Student: The target is the ethyl tert-butyl ether degradation protein EthD from Novosphingobium: MVKMRMIALTTPKPGREQEFHDWYNNCHLPELVNQFGFTQASRWELVAKLMGSDTNPYLAIYEWEAEDPMAFLGQMGEAAQSGKLTQSDAQDFGTCYTAVFQALGEPVLPS

The starting design is a 74-residue minibinder: GREEAYKSLEKIKESGNEEAYEILKEVLDRYDDNMSPEEVQREIQEKYRESKSQKVDPFLFSALAALFIYLLSQ

Modelled complex:
Amino acid sequence: MVKMRMIALTTPKPGREQEFHDWYNNCHLPELVNQFGFTQASRWELVAKLMGSDTNPYLAIYEWEAEDPMAFLGQMGEAAQSGKLTQSDAQDFGTCYTAVFQALGEPVLPS
Amino acid sequence: GREEAYKSLEKIKESGNEEAYEILKEVLDRYDDNMSPEEVQREIQEKYRESKSQKVDPFLFSALAALFIYLLSQ
């Protein structure tokens, strides 16, 4: 089994931040976790930009384990066709970023 | 392969995802077996952002596109 993460970086539309959070918290995150085989998901808010390009103010992290990371892409698409996802247009569709990562090794803990 | 991708595209249309269908069909119709997976993904992303409808949820589209990329890689 390979440990997997999907990240989603998002930006709410101007003036619709609370609508965006309500939809994300009450609909989007639960629906994805329950329908797509993620084992858990969490949301995070940008505190500071330290180094690099501009980035979105909100991050979601979806976690799971897979035998075949590439086959999961197919599984995700199949779930998208058969699932019922509550739609929202409260986020900026043009600036979203999503990507899937696999673990390179075990977490490093403090000594 | 390409044939499985066209079959998946028809299922996307039948499930009511017509805007995603139109975007993905345009990419598949121009698909060249010499295109790398990276080139395919770039084309998909470009067409998504060029879509005047802007009504396809980014996650939903990304998940459908991921199936597409997977099928083409087989």

How does it sit?

Tutor: Mainly through helix 4. Binder Pro58 meets target Gln91, Phe93 and Cys96, while binder Phe59 nestles among mostly hydrophobic residues, including target Met6, Leu32 and Phe36. Farther along, binder Leu67 covers target Gly74 and Gly77. All structures and binding effects here are computed guesses, presumably reasonable but never measured.

Student: What do p.Lys11Arg in helix 1 and p.Ala66Gly in helix 4 do?

Tutor: They are predicted to improve binding, giving us the current lead. Binder Lys11 only grazes target Gln81, whereas arginine forms a salt bridge with target Glu78. Glycine gives up most of the packing against target Leu73. The charge pairing may outweigh that, though neither substitution is tested alone.

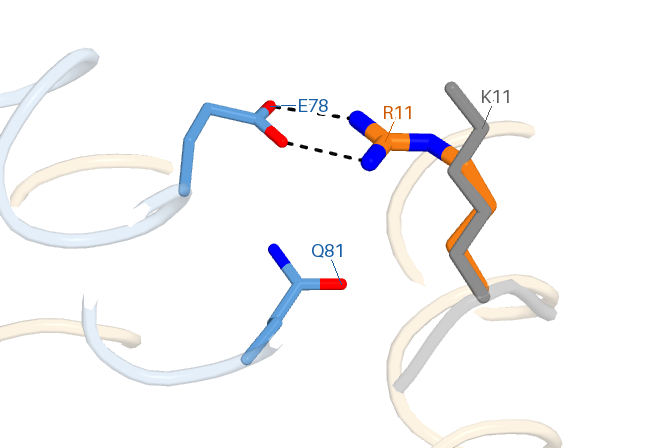
Substitution p.Lys11Arg beside target Glu78 and Gln81, with the old side chain gray, the new orange and target residues blue. Here and below, any dashes link polar atoms that lie close in one sampled model; the text follows the consensus of the predictions, so the two can differ.

Student: And adding p.Ile12Met in helix 1, with p.Asn17Phe and p.Gln54Lys in loops?

Tutor: The modelled interaction gets stronger, so all three carry forward. Binder Phe17 lays its ring against target Gln81, where asparagine has no lasting contact. Binder Met12 trades packing for a backbone hydrogen bond to that glutamine, and position 54 loses a faint contact.

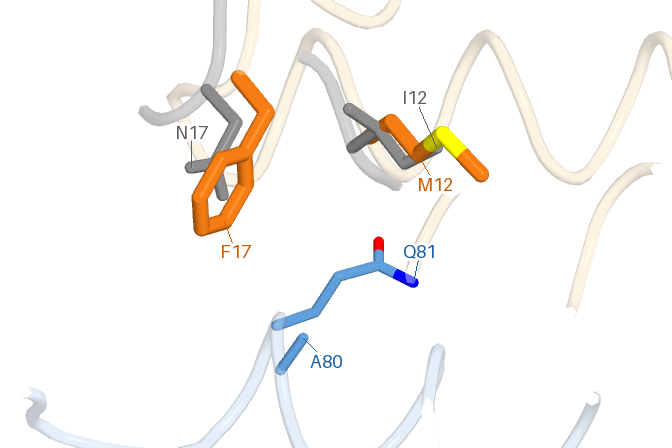
Substitutions p.Ile12Met and p.Asn17Phe near target Ala80 and Gln81.

Student: What about p.Asp57Met, p.Ala63Tyr and p.Leu67Glu?

Tutor: That round is computed to be very unfavorable. Binder Met57, in a loop, gains packing against target Trp23, and binder Tyr63 reaches target Met6, Leu32 and Phe36. But binder Phe59 shifts away from target Met6, suggesting crowding, and the glutamate sits near target Glu78, where like charges could repel.

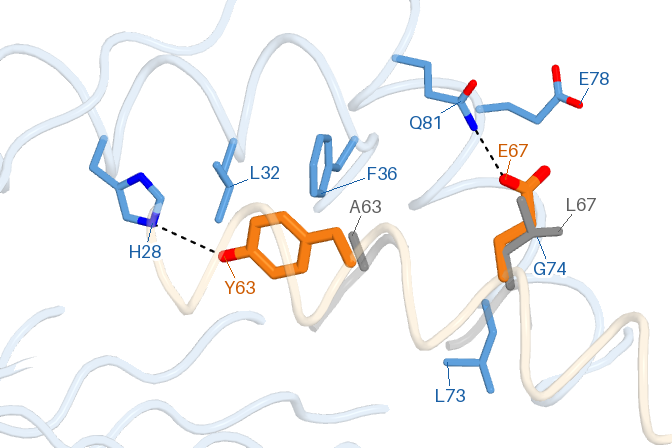
Substitutions p.Ala63Tyr and p.Leu67Glu with target His28, Leu32, Phe36 and Glu78.

Student: How do p.Leu64Pro and p.Leu67Phe fare?

Tutor: Predicted binding is greatly impaired. The leucines lie against target Ala80, Gln81 and the two glycines, but the variant has no reliable placement to compare. Proline may disrupt helix 4, since it lacks a backbone hydrogen-bond donor.

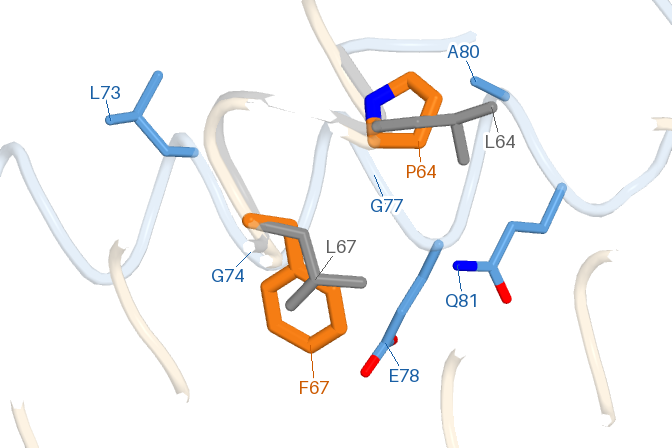
Substitutions p.Leu64Pro and p.Leu67Phe with target Gly74, Gly77, Ala80 and Gln81.

Student: And p.Arg49His, p.Lys55Trp and p.Leu67Asn?

Tutor: The modelled interaction gets much weaker. In helix 3, binder Arg49 hydrogen-bonds to the backbone of target Gly94 and Cys96, while histidine merely rests against the glycine. Binder loop position 55 switches from target Phe93 to Asp89. Asparagine still covers the target's helical glycines, but burying an amide may be costly.

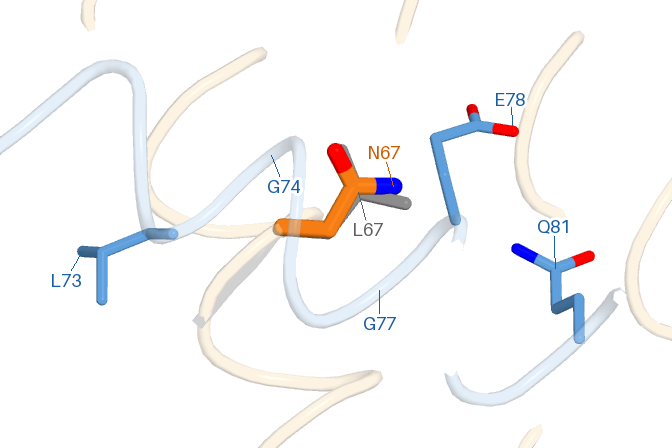
Substitution p.Leu67Asn beside target Leu73, Gly74 and Gly77.

Student: What follows from p.Arg11Glu, p.Lys55Asn and p.Pro58Lys?

Tutor: A large predicted loss of binding. The salt bridge to target Glu78 disappears, and binder positions 55 and 58 both leave target Phe93. The new lysine hydrogen-bonds to the backbone of target Cys96, apparently too little compensation.

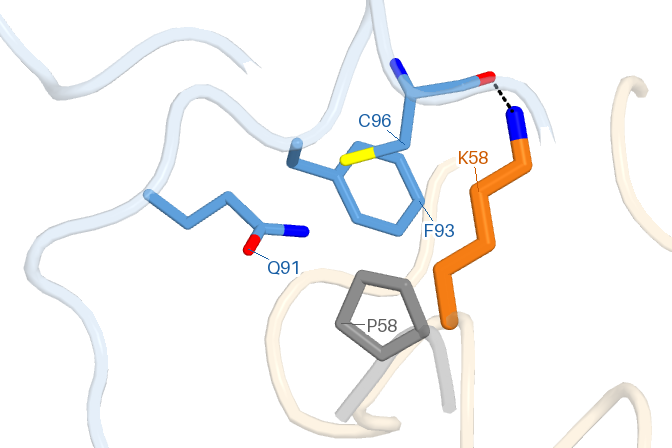
Substitution p.Pro58Lys with target Gln91, Phe93 and Cys96.

Student: What about p.Tyr48Trp in helix 3 and p.Tyr70Phe in helix 4?

Tutor: Computed binding is essentially unchanged, and the current lead stays. Tryptophan packs more fully against target Phe93, while binder Arg49 loses its bond to target Cys96. Phenylalanine keeps the contacts with target Met70, Ala71 and Gly74, suggesting the hydroxyl is dispensable.

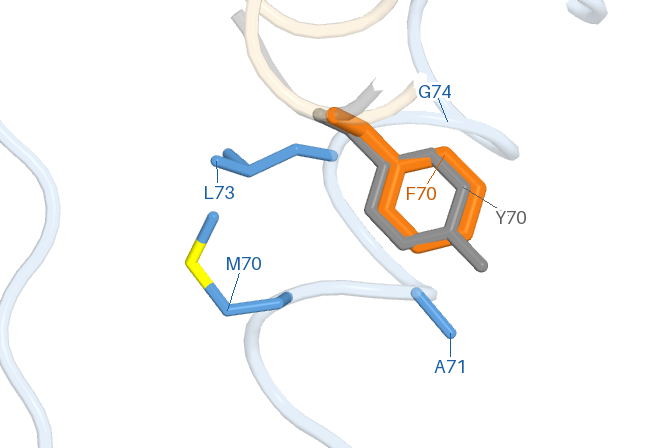
Substitution p.Tyr70Phe near target Met70, Ala71 and Gly74.

Student: And p.Arg11Ala, p.Arg49Gly and p.Leu67Ile?

Tutor: Together they are computed to be highly unfavorable. Removing the arginines removes their salt bridge and hydrogen bonds. Isoleucine still covers target Gly74 and Gly77, although both it and glycine generally suit helices less well than the residues they replace.

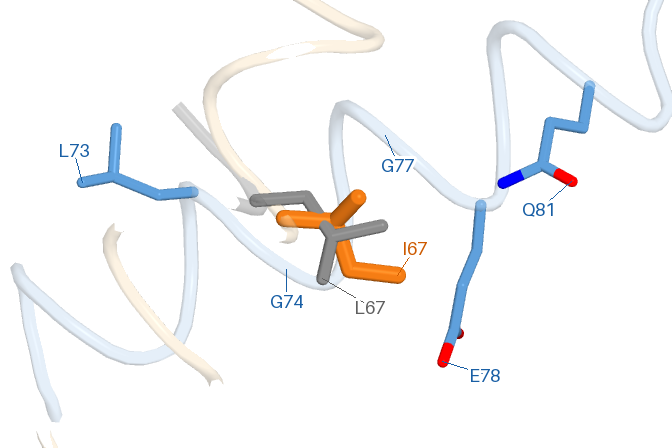
Substitution p.Leu67Ile beside target Gly74 and Gly77.

Student: How about p.Phe17Thr, p.Asp57Thr and p.Leu67Ser?

Tutor: They are predicted to impair binding severely. Binder Thr57 gains hydrogen bonding to target Gln87, but the smaller side chains at 17 and 67 largely abandon target Gln81, Gly74 and Gly77. The salt bridge goes too.

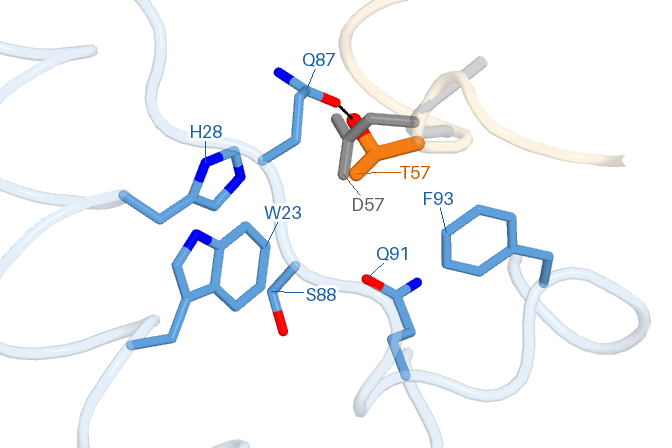
Substitution p.Asp57Thr with target Trp23, Gln87 and Phe93.

Student: What happens with p.Ser15Asp, p.Phe59His and p.Leu67Tyr?

Tutor: The modelled interaction weakens sharply. Binder Ser15, in helix 1, only skims target Gln81, but the new contacts are unknown because the variant cannot be placed with confidence. Histidine may be too polar for the pocket that phenylalanine occupies.

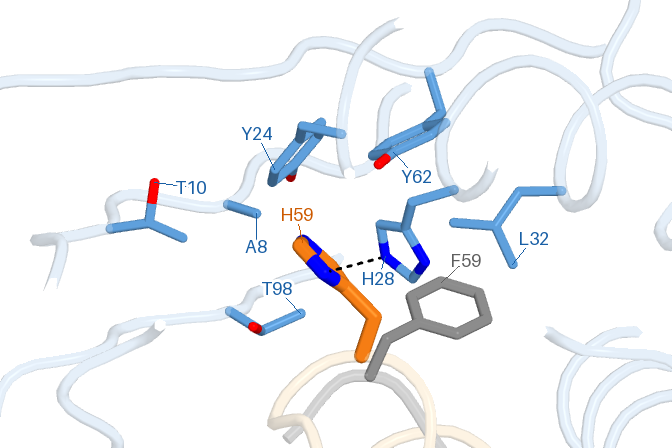
Substitution p.Phe59His with target Tyr24, His28 and Leu32.

Student: And p.Arg49Met, p.Lys55Glu and p.Leu60Arg?

Tutor: This round is computed to be unfavorable. In helix 4, binder Arg60 exchanges packing against target Ala80 for a hydrogen bond to its backbone. However, methionine cannot donate the hydrogen bonds of binder Arg49, and glutamate loses the contact with target Phe93.

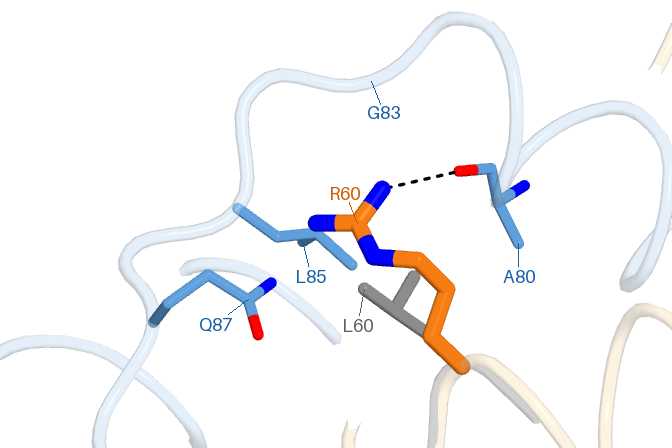
Substitution p.Leu60Arg near target Ala80 and Leu85.

Student: What do p.Arg49Tyr, p.Pro58Asp and p.Ser62Gly do?

Tutor: Predicted binding becomes far weaker. Aspartate hydrogen-bonds to the backbone of target Gly94, Thr95 and Cys96, but tyrosine loses arginine's bonds to that loop, and glycine loses serine's bond to target Thr98. Replacing proline and introducing glycine may also loosen helix 4.

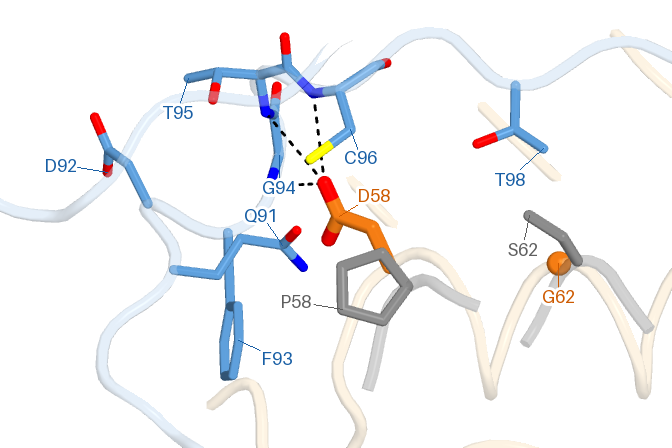
Substitutions p.Pro58Asp and p.Ser62Gly with target Gly94, Cys96 and Thr98.

Student: What if p.Tyr48Trp is paired with p.Arg11Asn?

Tutor: The computed effect is about neutral, so neither is kept. Tryptophan again settles against target Phe93, while asparagine forfeits the salt bridge to target Glu78. Either that bridge matters little or the added packing offsets its loss.

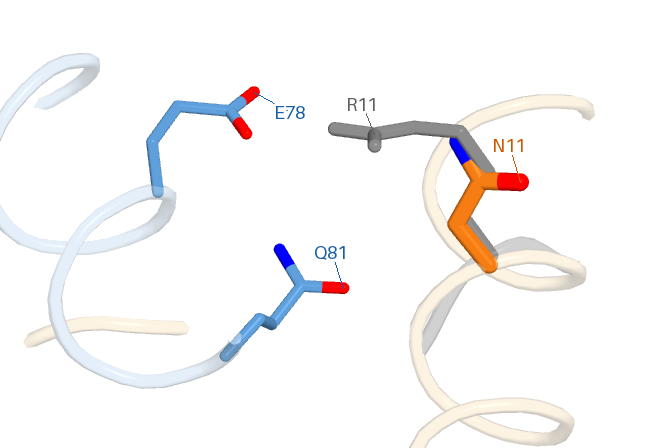
Substitution p.Arg11Asn beside target Glu78 and Gln81.

Student: And p.Arg11Tyr, p.Pro58Leu and p.Leu67His?

Tutor: They greatly impair predicted binding. Tyrosine and histidine both reach target Gln81, but the salt bridge is gone, and leucine keeps only target Cys96 among proline's partners. Hydrophobicity alone may not reproduce proline's fit.

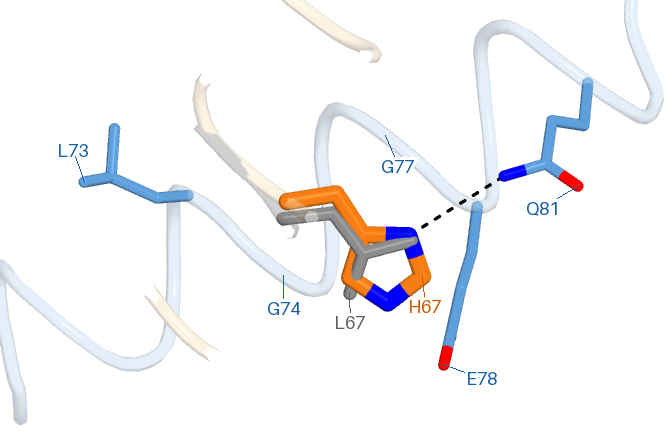
Substitution p.Leu67His with target Gly74, Gly77 and Gln81.

Student: How do p.Met12Val and p.Phe17His fare?

Tutor: The modelled interaction gets weaker. Valine replaces the backbone hydrogen bond to target Gln81 with packing, and histidine only brushes that residue. With the threonine variant, this hints that phenylalanine covers the spot better than polar side chains do.

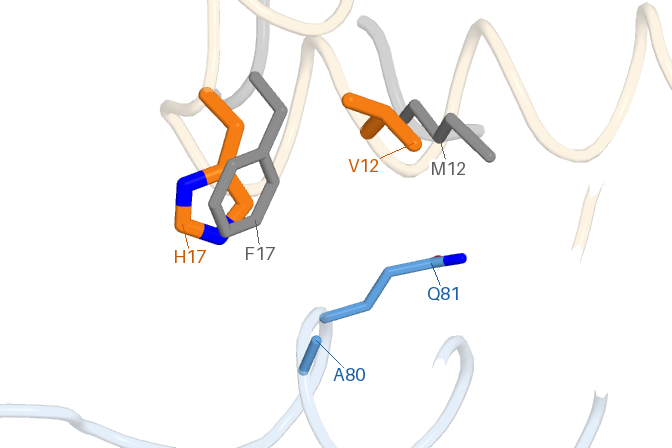
Substitutions p.Met12Val and p.Phe17His near target Ala80 and Gln81.

Student: What about p.Tyr48Arg, p.Val56Ile and p.Leu60Val?

Tutor: They are computed to be favorable and join the current lead. Binder Arg48 hydrogen-bonds to the backbone of target Phe93, a residue tyrosine scarcely reaches. Binder loop position 56 stays marginal, and valine at 60 withdraws from target Ala80 and Leu85. The new bond may help, but binder Met12 and Arg49 lose hydrogen bonding, so the contacts don't fully explain the gain.

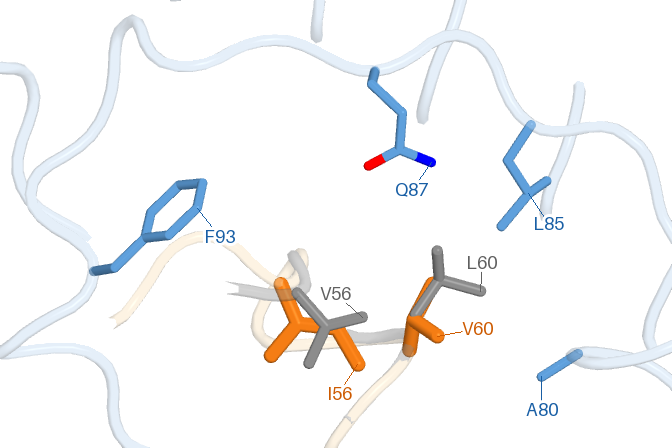
Substitutions p.Leu60Val and p.Val56Ile with target Ala80, Leu85 and Phe93.

Student: Which design comes out best overall?

Tutor: That one, with a confidently modelled interface and far better predicted binding than the start: GREEAYKSLERMKESGFEEAYEILKEVLDRYDDNMSPEEVQREIQEKRRESKSKKIDPFVFSALAGLFIYLLSQ

It carries p.Lys11Arg, p.Ile12Met, p.Asn17Phe, p.Tyr48Arg, p.Gln54Lys, p.Val56Ile, p.Leu60Val and p.Ala66Gly.

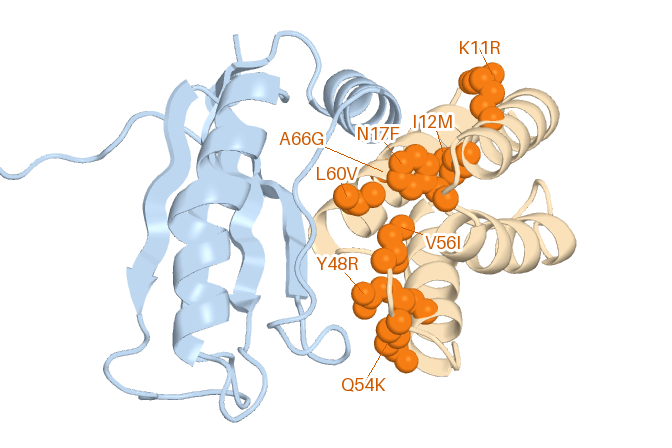
The final complex, with the target pale blue, the binder pale orange and side chains differing from the start as orange spheres.

Student: So what does this target want from a binder?

Tutor: The predictions favor a largely nonpolar face on helix 4: proline at 58 against the loop around target Phe93, phenylalanine at 59 in the hydrophobic pocket, small alanine at 63, leucines at 64 and 67 along the target helix, and an aromatic ring at 70. Serine at 62 adds a hydrogen bond to target Thr98.

Around that core, they favor phenylalanine at binder position 17 and arginines at 48 and 49, which can donate hydrogen bonds to the target's loop backbone. Arginine at 11 complements target Glu78 but may be replaceable.

They argue against proline within helix 4, bulk at 63, and replacing binder Arg49, Pro58, Phe59 or Leu67, even for new hydrogen bonds. Each warning is an inference, because those substitutions always come with others.